# Mutational analysis of an antibody Fv designed against FlhA

The starting design is an antibody Fv directed at a sequence from the flagellar biosynthesis protein FlhA of Paracoccus alkanivorans. All structures and binding outcomes described here are computed predictions, not measurements.

Target sequence: MEALQLHPAWEAEFVKSDGETGRGGGGAITPALSGKLTEAVRKALAENLSSRVVILAPDHRRRMIRAVLASNGIATPVIGLEEVDTSADLHLAGTVQAA

Starting design: VH: EVKLLESGGGLVQPGGSQKLSCAASGFTFSDFSMSWVRQAPGKGLEWIGEIKPDGSTTNYTPSLKDKFIISRDNAKNTLYLQMSKVRSEDTALYYCARNYLRSLDYWGQGTTLTVSS VL: DIVMTQAAFSNPVTLGTSASISCRSSKSFENLIAKMALYWYLQKPGQSPQLLIYQGTILKSGVPDRFSSSGSGTDFTLRISRVEAEDVGVYYCAQSAQKPVTFGGGTKLEIK

A model of the two together, with the target as the first chain:
């Protein structure tokens, strides 16, 4: 199974968005950041031709990321990096860049 | 802007008890696992244990399990370390740290526990 | 428990030259998630430890690109090109692939 790693630099973007949307949103992000994330994921998927790809993300962002991708028609599973079994058979196929 | 501030150190007699605190700010505390790490004078780093975001699960270094209890109060943004039956070997600088991507990405300045015989 | 082994001192280096700090684990880290659970920390004199590298090879924000990390299996290396005076301190490797989290004993960087 191939994995796309969410680059750790995304966290700064998510933190900035948290301040703009307030805590009541429960993981909501701004529309601009949603579009940026979606486009970055599409680019990383297009660069990797595997049919079996997962996204590795921080556990506390996993649900928000999955929701954003689902609302934009991307079915790729999102797995929490901190909770995944260290014996898991994963191969790094690429990185979802924040730039 | 992530800040962690430990407190509650000081002088303790062998066999005594002590509770250390770590005040967290600048991030959503309830989203993160937290760890305690200690450093004896002139020695290296020793991980004591960690606690999950909701407080449901703790993991400890096995040799320290019966001496330390890690807890958290998410309403107060505070991490705790309860110590019992302290010995001179427990003299150390005690750090709290935030878990992120299986690492410890932010550390406090530490609080010193001194166990005098 | 996984034992992480480091020499207590590096070979002394001249400012502006390269340094390498070695770390050996008692168990092999071959798969992706295990390799991503290797870290490097620097403790400068009188300071708390600071994270340099996480997920095996990724520099934490603000860490100069003259730091790099490599290795697999049981042998890992932190490299510092063009060593500066600010690099003085004790370097720790660490693993969180298996609980408990364990640190190496630390390597003090020495400058001639």
């Amino acid at each position: 199974m191939e994995a796309l790693q969410l680059h750790p630099a995304w966290e700064a973007e998510f933190v900035k968005s948290d301040g703009e949307t307030g805590r009541g949103g429960g993981g909501a992000i701004t529309p601009a950041l949603s579009g940026k994330l979606t486009e970055a994921v599409r680019k990383a998927l297009a660069e990797n031709l595997s049919s079996r790809v997962v996204i590795l993300a921080p556990d506390h962002r996993r649900r928000m990321i999955r929701a954003v991708l689902a609302s934009n028609g991307i079915a790729t599973p999102v797995i929490g990096l901190e909770e995944v079994d260290t014996s898991a058979d994963l191969h790094l196929a690429g990185t979802v860049q924040a730039a | 802007e992530v800040k962690l501030l430990e407190s509650g150190g000081g002088l303790v007699q062998p066999g005594g008890s002590q509770k250390l605190s770590c005040a967290a700010s600048g991030f959503t505390f309830s989203d993160f696992s937290m760890s305690w790490v200690r450093q004896a004078p002139g020695k290296g780093l020793e991980w004591i244990g960690e606690i999950k975001p909701d407080g449901s699960t703790t993991n400890y270094t096995p040799s320290l399990k019966d001496k330390f209890i890690i807890s958290r109060d998410n309403a107060k943004n505070t991490l705790y370390l309860q110590m019992s039956k302290v010995r001179s070997e427990d003299t150390a600088l005690y750090y709290c740290a935030r878990n992120y991507l299986r690492s410890l990405d932010y550390w406090g300045q530490g609080t010193t526990l001194t166990v005098s015989s | 428990d996984i034992v992480m082994t480091q020499a207590a001192f590096s070979n002394p280096v001249t400012l502006g030259t390269s340094a390498s700090i070695s770390c050996r684990s008692s168990k092999s880290f071959e798969n992706l998630i295990a390799k991503m659970a290797l870290y490097w920390y620097l403790q400068k004199p009188g300071q708390s430890p600071q994270l340099l590298i996480y997920q095996g090879t990724i520099l934490k924000s603000g860490v100069p690109d003259r730091f790099s990390s490599s290795g697999s299996g049981t042998d890992f290396t932190l490299r510092i090109s063009r060593v500066e005076a600010e690099d003085v301190g004790v370097y720790y490797c660490a693993q969180s692939a298996q609980k408990p989290v364990t640190f190496g004993g630390g390597t003090k960087l020495e400058i001639k």

Binder residues are labelled HC (heavy chain) or LC (light chain) and numbered sequentially along each chain, rather than by an antibody scheme. Residues without a chain label belong to the target.

In CDR-H3, HC Y100 lies against E11, P58 and H60, while HC L101 and HC R102 engage the helical turn at L81 and E82. HC D31 and HC F32 touch H60, and HC K52 forms a salt bridge with E83. CDR-L1 follows the target loop from V84 to L92, with help from CDR-L3 at T86. CDR-L2 and the adjoining framework cover Q5 and P8.

## 1. HC L101R

Binding is evaluated for HC L101R, which is predicted to weaken it. The CDR-H3 leucine sits among P8, P58 and L81, and its backbone hydrogen-bonds to E82. Arginine gains a bond to the L6 backbone but gives up P58 and the E82 bond. The HC K52 salt bridge and the contact of LC M36 with L81 also disappear. A long, charged side chain probably fits this nonpolar site poorly.

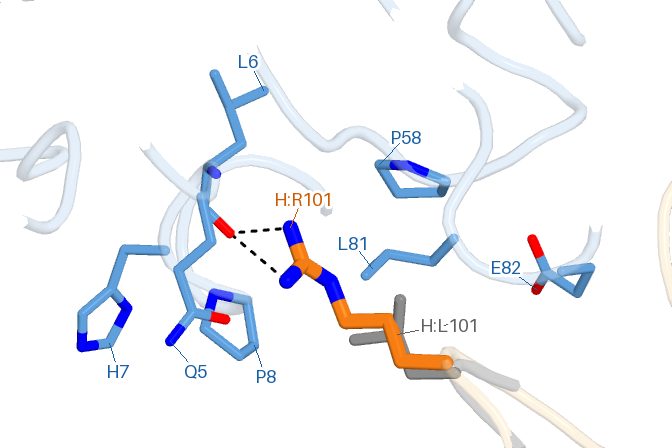
HC L101R near P8, P58, L81 and E82, with the old side chain in gray, the new one in orange and target residues in blue. Only one of the repeated predictions is pictured each time, with dashes for its possible hydrogen bonds; the description keeps to bonds found in a majority of the models.

## 2. HC Y100P

The HC Y100P variant is expected to lose much of its affinity for the target. Tyrosine spans E11, P58 and H60, whereas the proline variant cannot be placed reliably. Removing the aromatic ring and constraining the CDR-H3 backbone may both contribute.

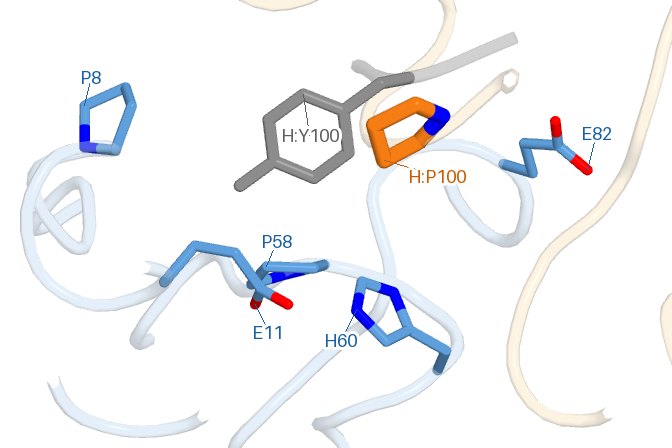
HC Y100P with target residues E11, P58 and H60.

## 3. LC M36R

Next is LC M36R. It is predicted to impair binding. This CDR-L1 methionine rests against Q5 and L81, but arginine only grazes Q5 and L92. A charged group is probably a poor substitute for methionine beside the hydrophobic L81.

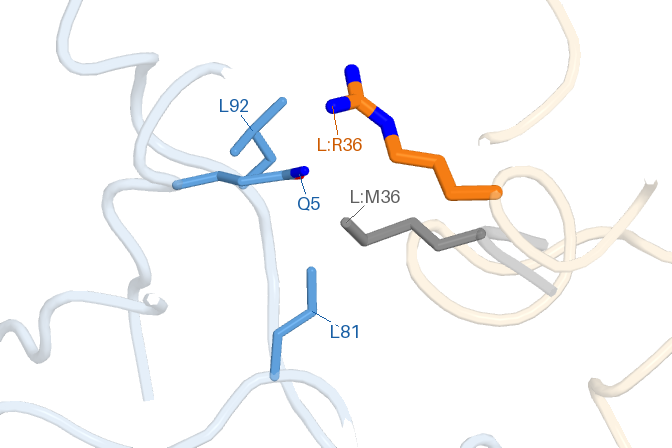
LC M36R with target residues Q5, L81 and L92.

## 4. LC L32D

For variant LC L32D, predicted affinity is higher than that of the starting design. The CDR-L1 leucine contacts L90, H91 and L92. Aspartate releases L90, keeps the others and adds a hydrogen bond to the L92 backbone. Elsewhere, LC A97 settles against T86, and HC R102 loses its bond to the L81 backbone. A carboxylate is a good partner for an available backbone amide, which may explain the gain. The mutation is carried forward.

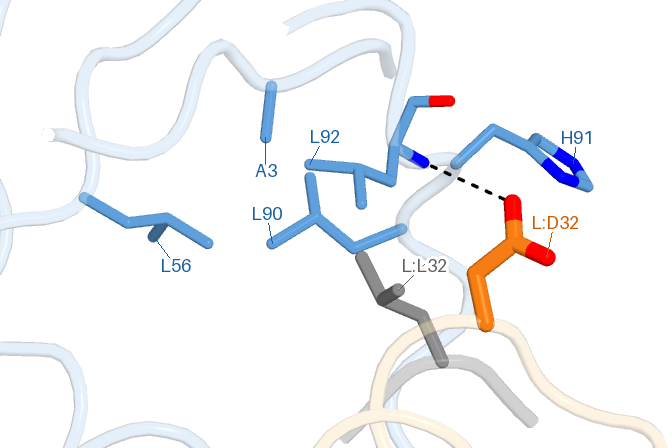
LC L32D with target residues L90, H91 and L92.

## 5. HC F32W/R102Y with LC A34D

Binding is evaluated for HC F32W/R102Y with LC A34D, which together are predicted to weaken it sharply. Beforehand, HC F32 touches H60, HC R102 bonds to the backbone of E82 and V84, and LC A34 brushes T86. The variant has no dependable modelled position on the target. Losing the arginine's bonds is a plausible cause, but the mutations cannot be judged separately.

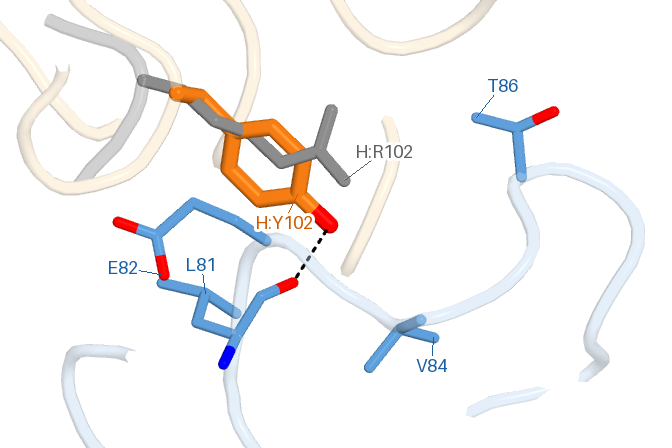
HC R102Y with target residues L81, E82, V84 and T86.

## 6. LC Q55Y

The LC Q55Y variant is expected to lose affinity relative to the best design so far. The CDR-L2 glutamine hydrogen-bonds to Q5 and touches L81. Tyrosine lies against Q5, P8 and L81 without that bond, while HC R102 recovers its bond to the L81 backbone. The added surface apparently does not compensate for the lost pairing of glutamine amides.

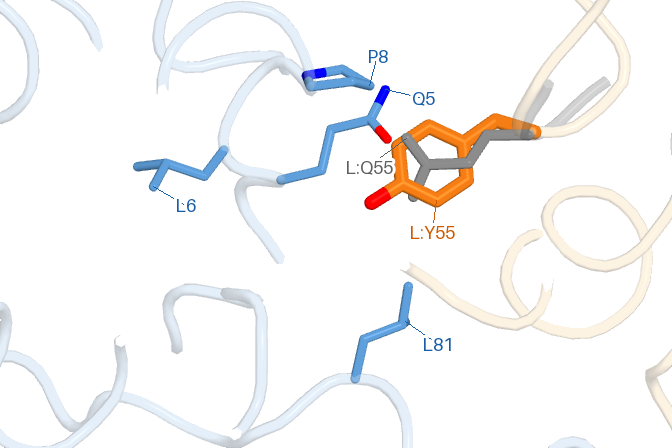
LC Q55Y with target residues Q5, P8 and L81.

## 7. LC I33L

The next mutation is LC I33L. It leaves predicted binding about the same. In the best design so far, this CDR-L1 isoleucine contacts T86 and L90. Leucine adds V84 and A88, and HC R102 again bonds to the L81 backbone. Wider contact along this loop brings no evident benefit, and isoleucine is retained.

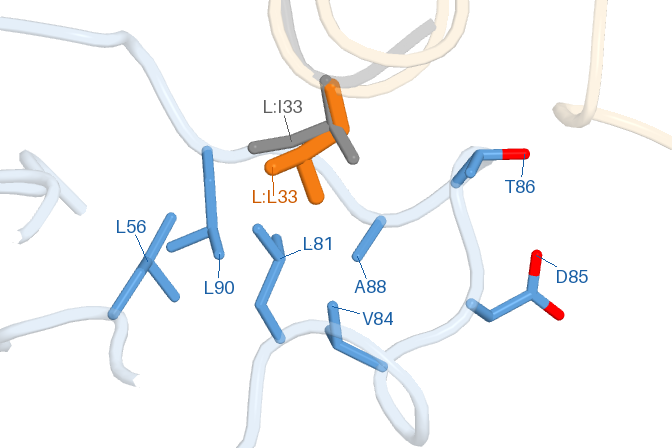
LC I33L with target residues V84, T86, A88 and L90.

## 8. LC I33M

For variant LC I33M, predicted affinity exceeds that of the best design so far. Methionine keeps T86 and L90, adds V84 and reaches L56 on a target strand. HC R102 regains its L81 backbone bond, and LC M36 loses contact with L81. Leucine also gains V84 and the arginine bond, so the longer reach of methionine to L56 is the likelier source of improvement. The mutation is kept alongside LC L32D.

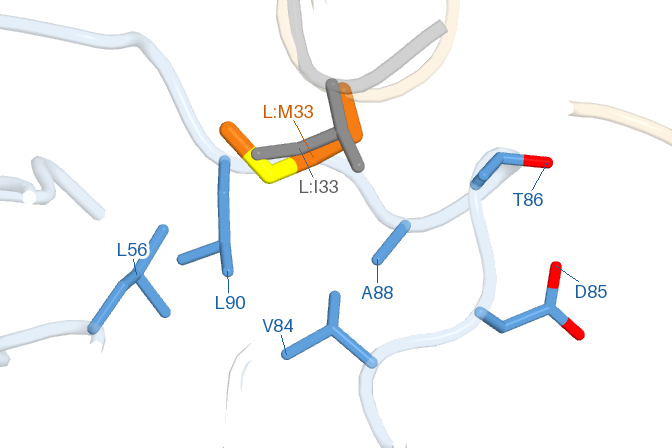
LC I33M with target residues L56, V84, T86 and L90.

## 9. LC E30V

Binding is evaluated for LC E30V, which is predicted to have little effect. Neither glutamate nor valine at this CDR-L1 position touches the target consistently, which probably explains why the charge matters so little. Glutamate stays.

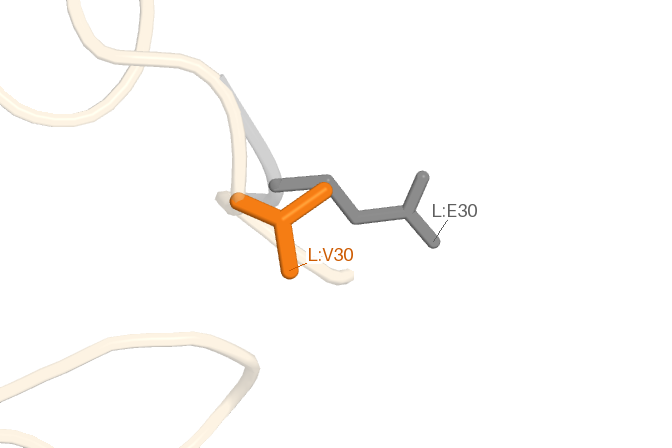
LC E30V, with no target residue near enough to be drawn.

## 10. HC R102H

The HC R102H variant is expected to lose affinity. The CDR-H3 arginine lies along E82 and bonds to the backbone of L81 and V84. Histidine still touches E82 but bonds only to that residue's backbone. LC Q55 also loses its Q5 bond, while LC M36 regains L81. Histidine probably lacks the length and the spread of hydrogen-bond donors needed to bridge these backbone carbonyls.

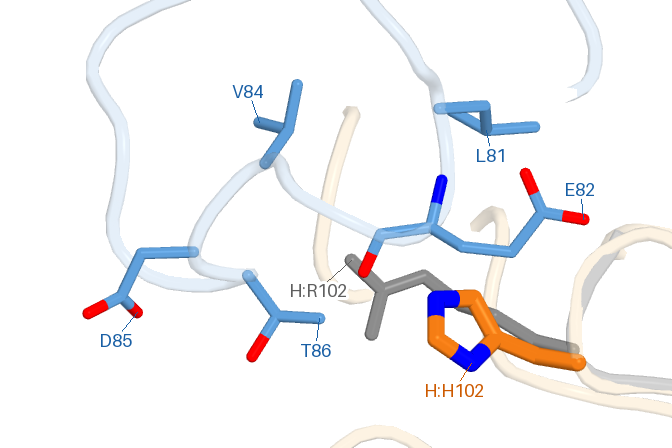
HC R102H with target residues L81, E82 and V84.

## 11. HC L101F

Next is HC L101F. It is predicted to reduce binding. Phenylalanine keeps the leucine's contacts with P8, P58 and L81 and adds L6 and A57, but the backbone bond to E82 is lost. Arginine loses the same bond, suggesting that bulky side chains here shift CDR-H3 out of position.

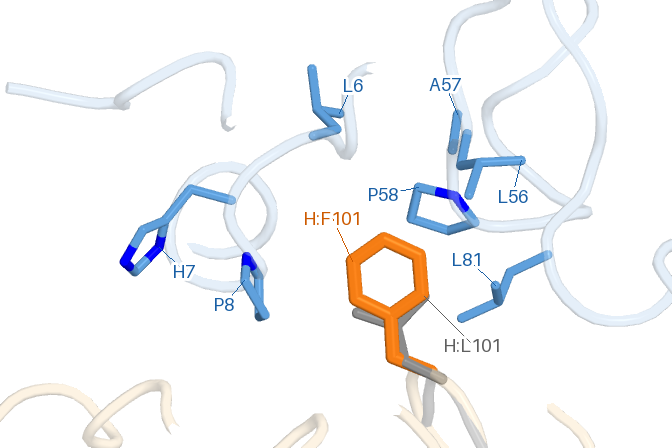
HC L101F with target residues L6, P8, A57, P58 and L81.

## 12. HC D31V with LC N31S/Y54D

For the variant combining HC D31V with LC N31S/Y54D, predicted affinity is lower than that of the best design so far. Each position keeps its partner: HC V31 touches H60, LC S31 bonds to the T86 backbone, and LC D54 touches P8. HC Y100 trades a bond to the P8 backbone for one to E11, and LC M36 regains L81. Placing a charge beside the nonpolar P8 may be costly, but the contacts do not single out a cause.

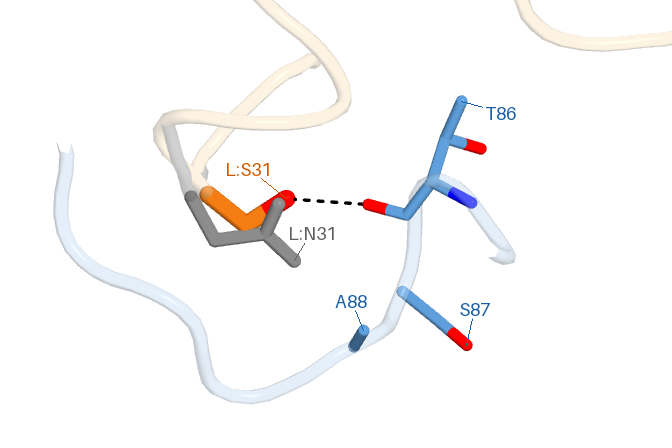
LC N31S with target residues T86, S87 and A88.

## 13. HC Y100F

Binding is evaluated for HC Y100F, which is predicted to strengthen it. In the best design so far, the tyrosine contacts P8, E11, P58 and H60 and bonds to the P8 backbone. Phenylalanine retains E11, P58 and H60 without the bond. The ring seems to supply the useful contact, and the hydroxyl may cost more to strip of water than its bond repays. The mutation is carried forward.

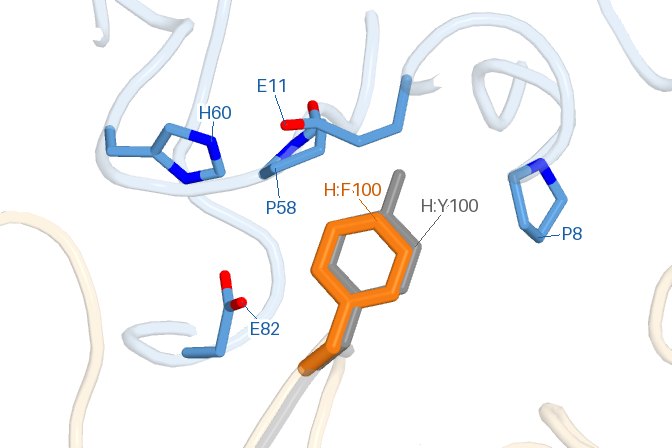
HC Y100F with target residues P8, E11, P58 and H60.

## 14. HC F100N

The HC F100N variant is expected to suffer a large loss of affinity. Where phenylalanine covers E11, P58 and H60, asparagine only skims P58, H60 and E82. The backbone bond to E82 also moves from HC L101 to HC R102. A small polar side chain apparently leaves this surface unfilled.

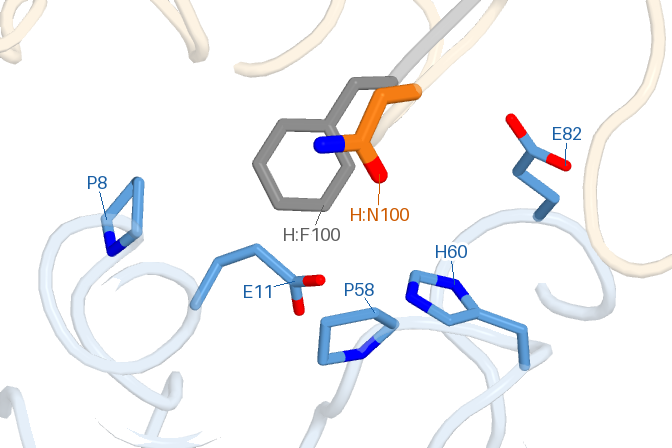
HC F100N with target residues E11, P58, H60 and E82.

## 15. HC F100W

The next mutation is HC F100W. It is predicted to weaken binding. Tryptophan touches E11, P58 and H60 just as phenylalanine does, so the contacts do not explain the loss. The larger ring system may fit less comfortably.

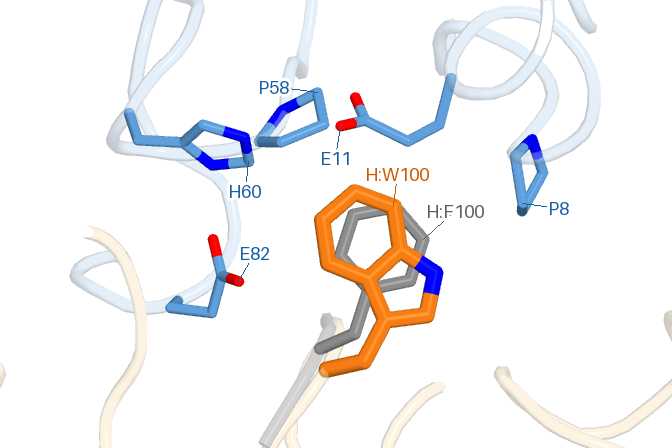
HC F100W with target residues E11, P58 and H60.

## 16. LC A97V

For variant LC A97V, predicted affinity is similar to that of the best design so far. The CDR-L3 alanine rests against T86 and hydrogen-bonds to it through the binder's backbone. Valine keeps the bond but not the packing. A main-chain interaction would be expected to tolerate this modest change. Alanine remains in the best design so far.

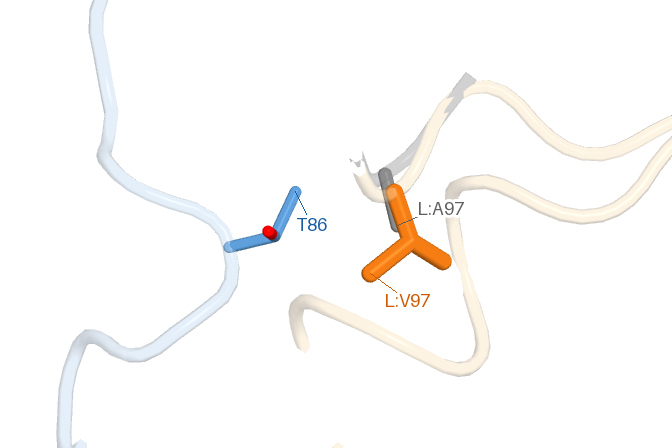
LC A97V with target residue T86.

## 17. HC F32L with LC Y54L/A97V

Binding is evaluated for HC F32L with LC Y54L/A97V, which together are predicted to improve it. In CDR-H1, HC L32 takes over the contact with H60. In the framework, LC L54 takes over the contact with P8, and LC V97 keeps the backbone bond to T86. No new partner accounts for the gain. Since LC A97V alone changes little, one or both leucines may fit better than the rings they replace, although neither is tested alone. All three mutations are kept.

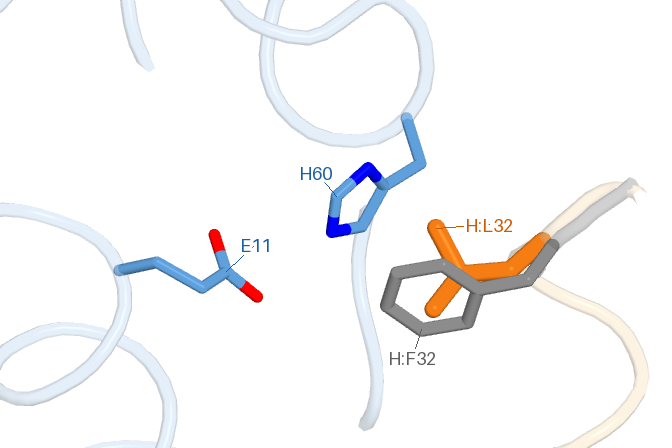
HC F32L with target residues E11 and H60.

## 18. HC L101M

The HC L101M variant is expected to roughly match the affinity of the best design so far. Methionine reproduces the leucine's contacts with P8, P58 and L81 and preserves the backbone bond to E82. LC I58 additionally touches H7. A flexible nonpolar side chain of similar volume appears to be accommodated, but offers no advantage, and leucine stays.

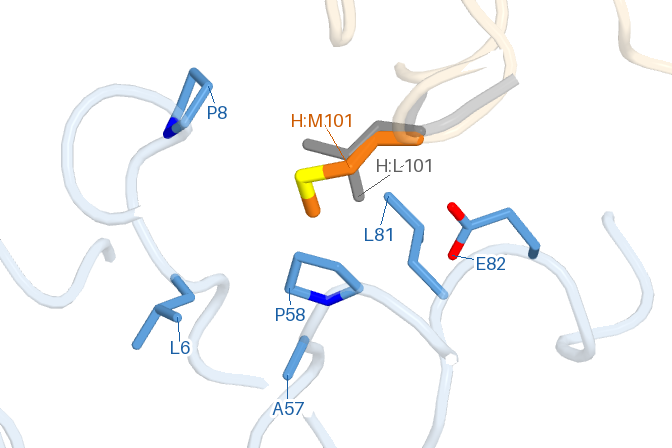
HC L101M with target residues P8, P58, L81 and E82.

## Final design and target preferences

The best design overall is design 17, which carries HC F32L/Y100F and LC L32D/I33M/Y54L/A97V. It is predicted to bind far better than the starting design, and its interface is modelled with confidence.

Final design: VH: EVKLLESGGGLVQPGGSQKLSCAASGFTFSDLSMSWVRQAPGKGLEWIGEIKPDGSTTNYTPSLKDKFIISRDNAKNTLYLQMSKVRSEDTALYYCARNFLRSLDYWGQGTTLTVSS VL: DIVMTQAAFSNPVTLGTSASISCRSSKSFENDMAKMALYWYLQKPGQSPQLLILQGTILKSGVPDRFSSSGSGTDFTLRISRVEAEDVGVYYCAQSVQKPVTFGGGTKLEIK

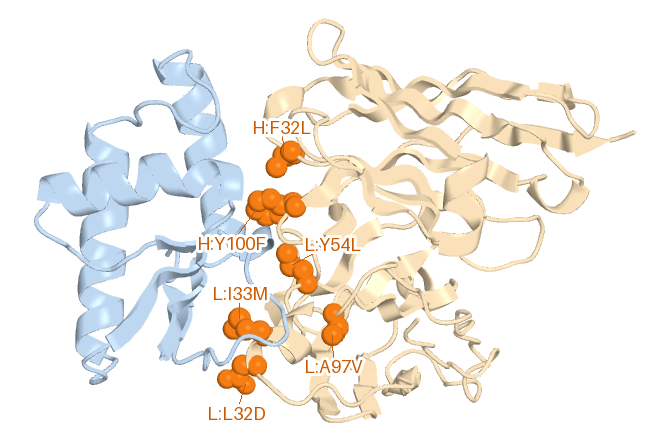
The final complex, with the target in pale blue, the binder in pale orange and side chains that differ from the start as orange spheres.

The predictions place CDR-H3 at the centre of the interface. They favor phenylalanine at HC 100 against E11, P58 and H60, ahead of tyrosine or tryptophan and far ahead of asparagine or proline. At HC 101 they favor leucine or methionine among P8, P58 and L81, with the backbone bond to E82 intact. At HC 102 they favor arginine, which bonds to the target backbone from L81 to V84.

In CDR-L1, the predictions favor aspartate at LC 32 for the L92 backbone, methionine at LC 33 to reach L56, and methionine at LC 36 beside L81. Glutamine is preferred to tyrosine at LC 55, although its Q5 bond is absent from the final model. Leucines at HC 32 and LC 54 are supported only in combination. Hydrogen bonds to T86 from LC 31 and LC 97 persist from start to finish, as does the pairing of HC K52 with E83.

The predictions argue against arginine in the nonpolar sites around L81, extra bulk at HC 100 or HC 101, and the loss of the aromatic ring at HC 100. They favor side chains sized to their site and placed to bond with the target backbone, rather than those that simply touch more residues.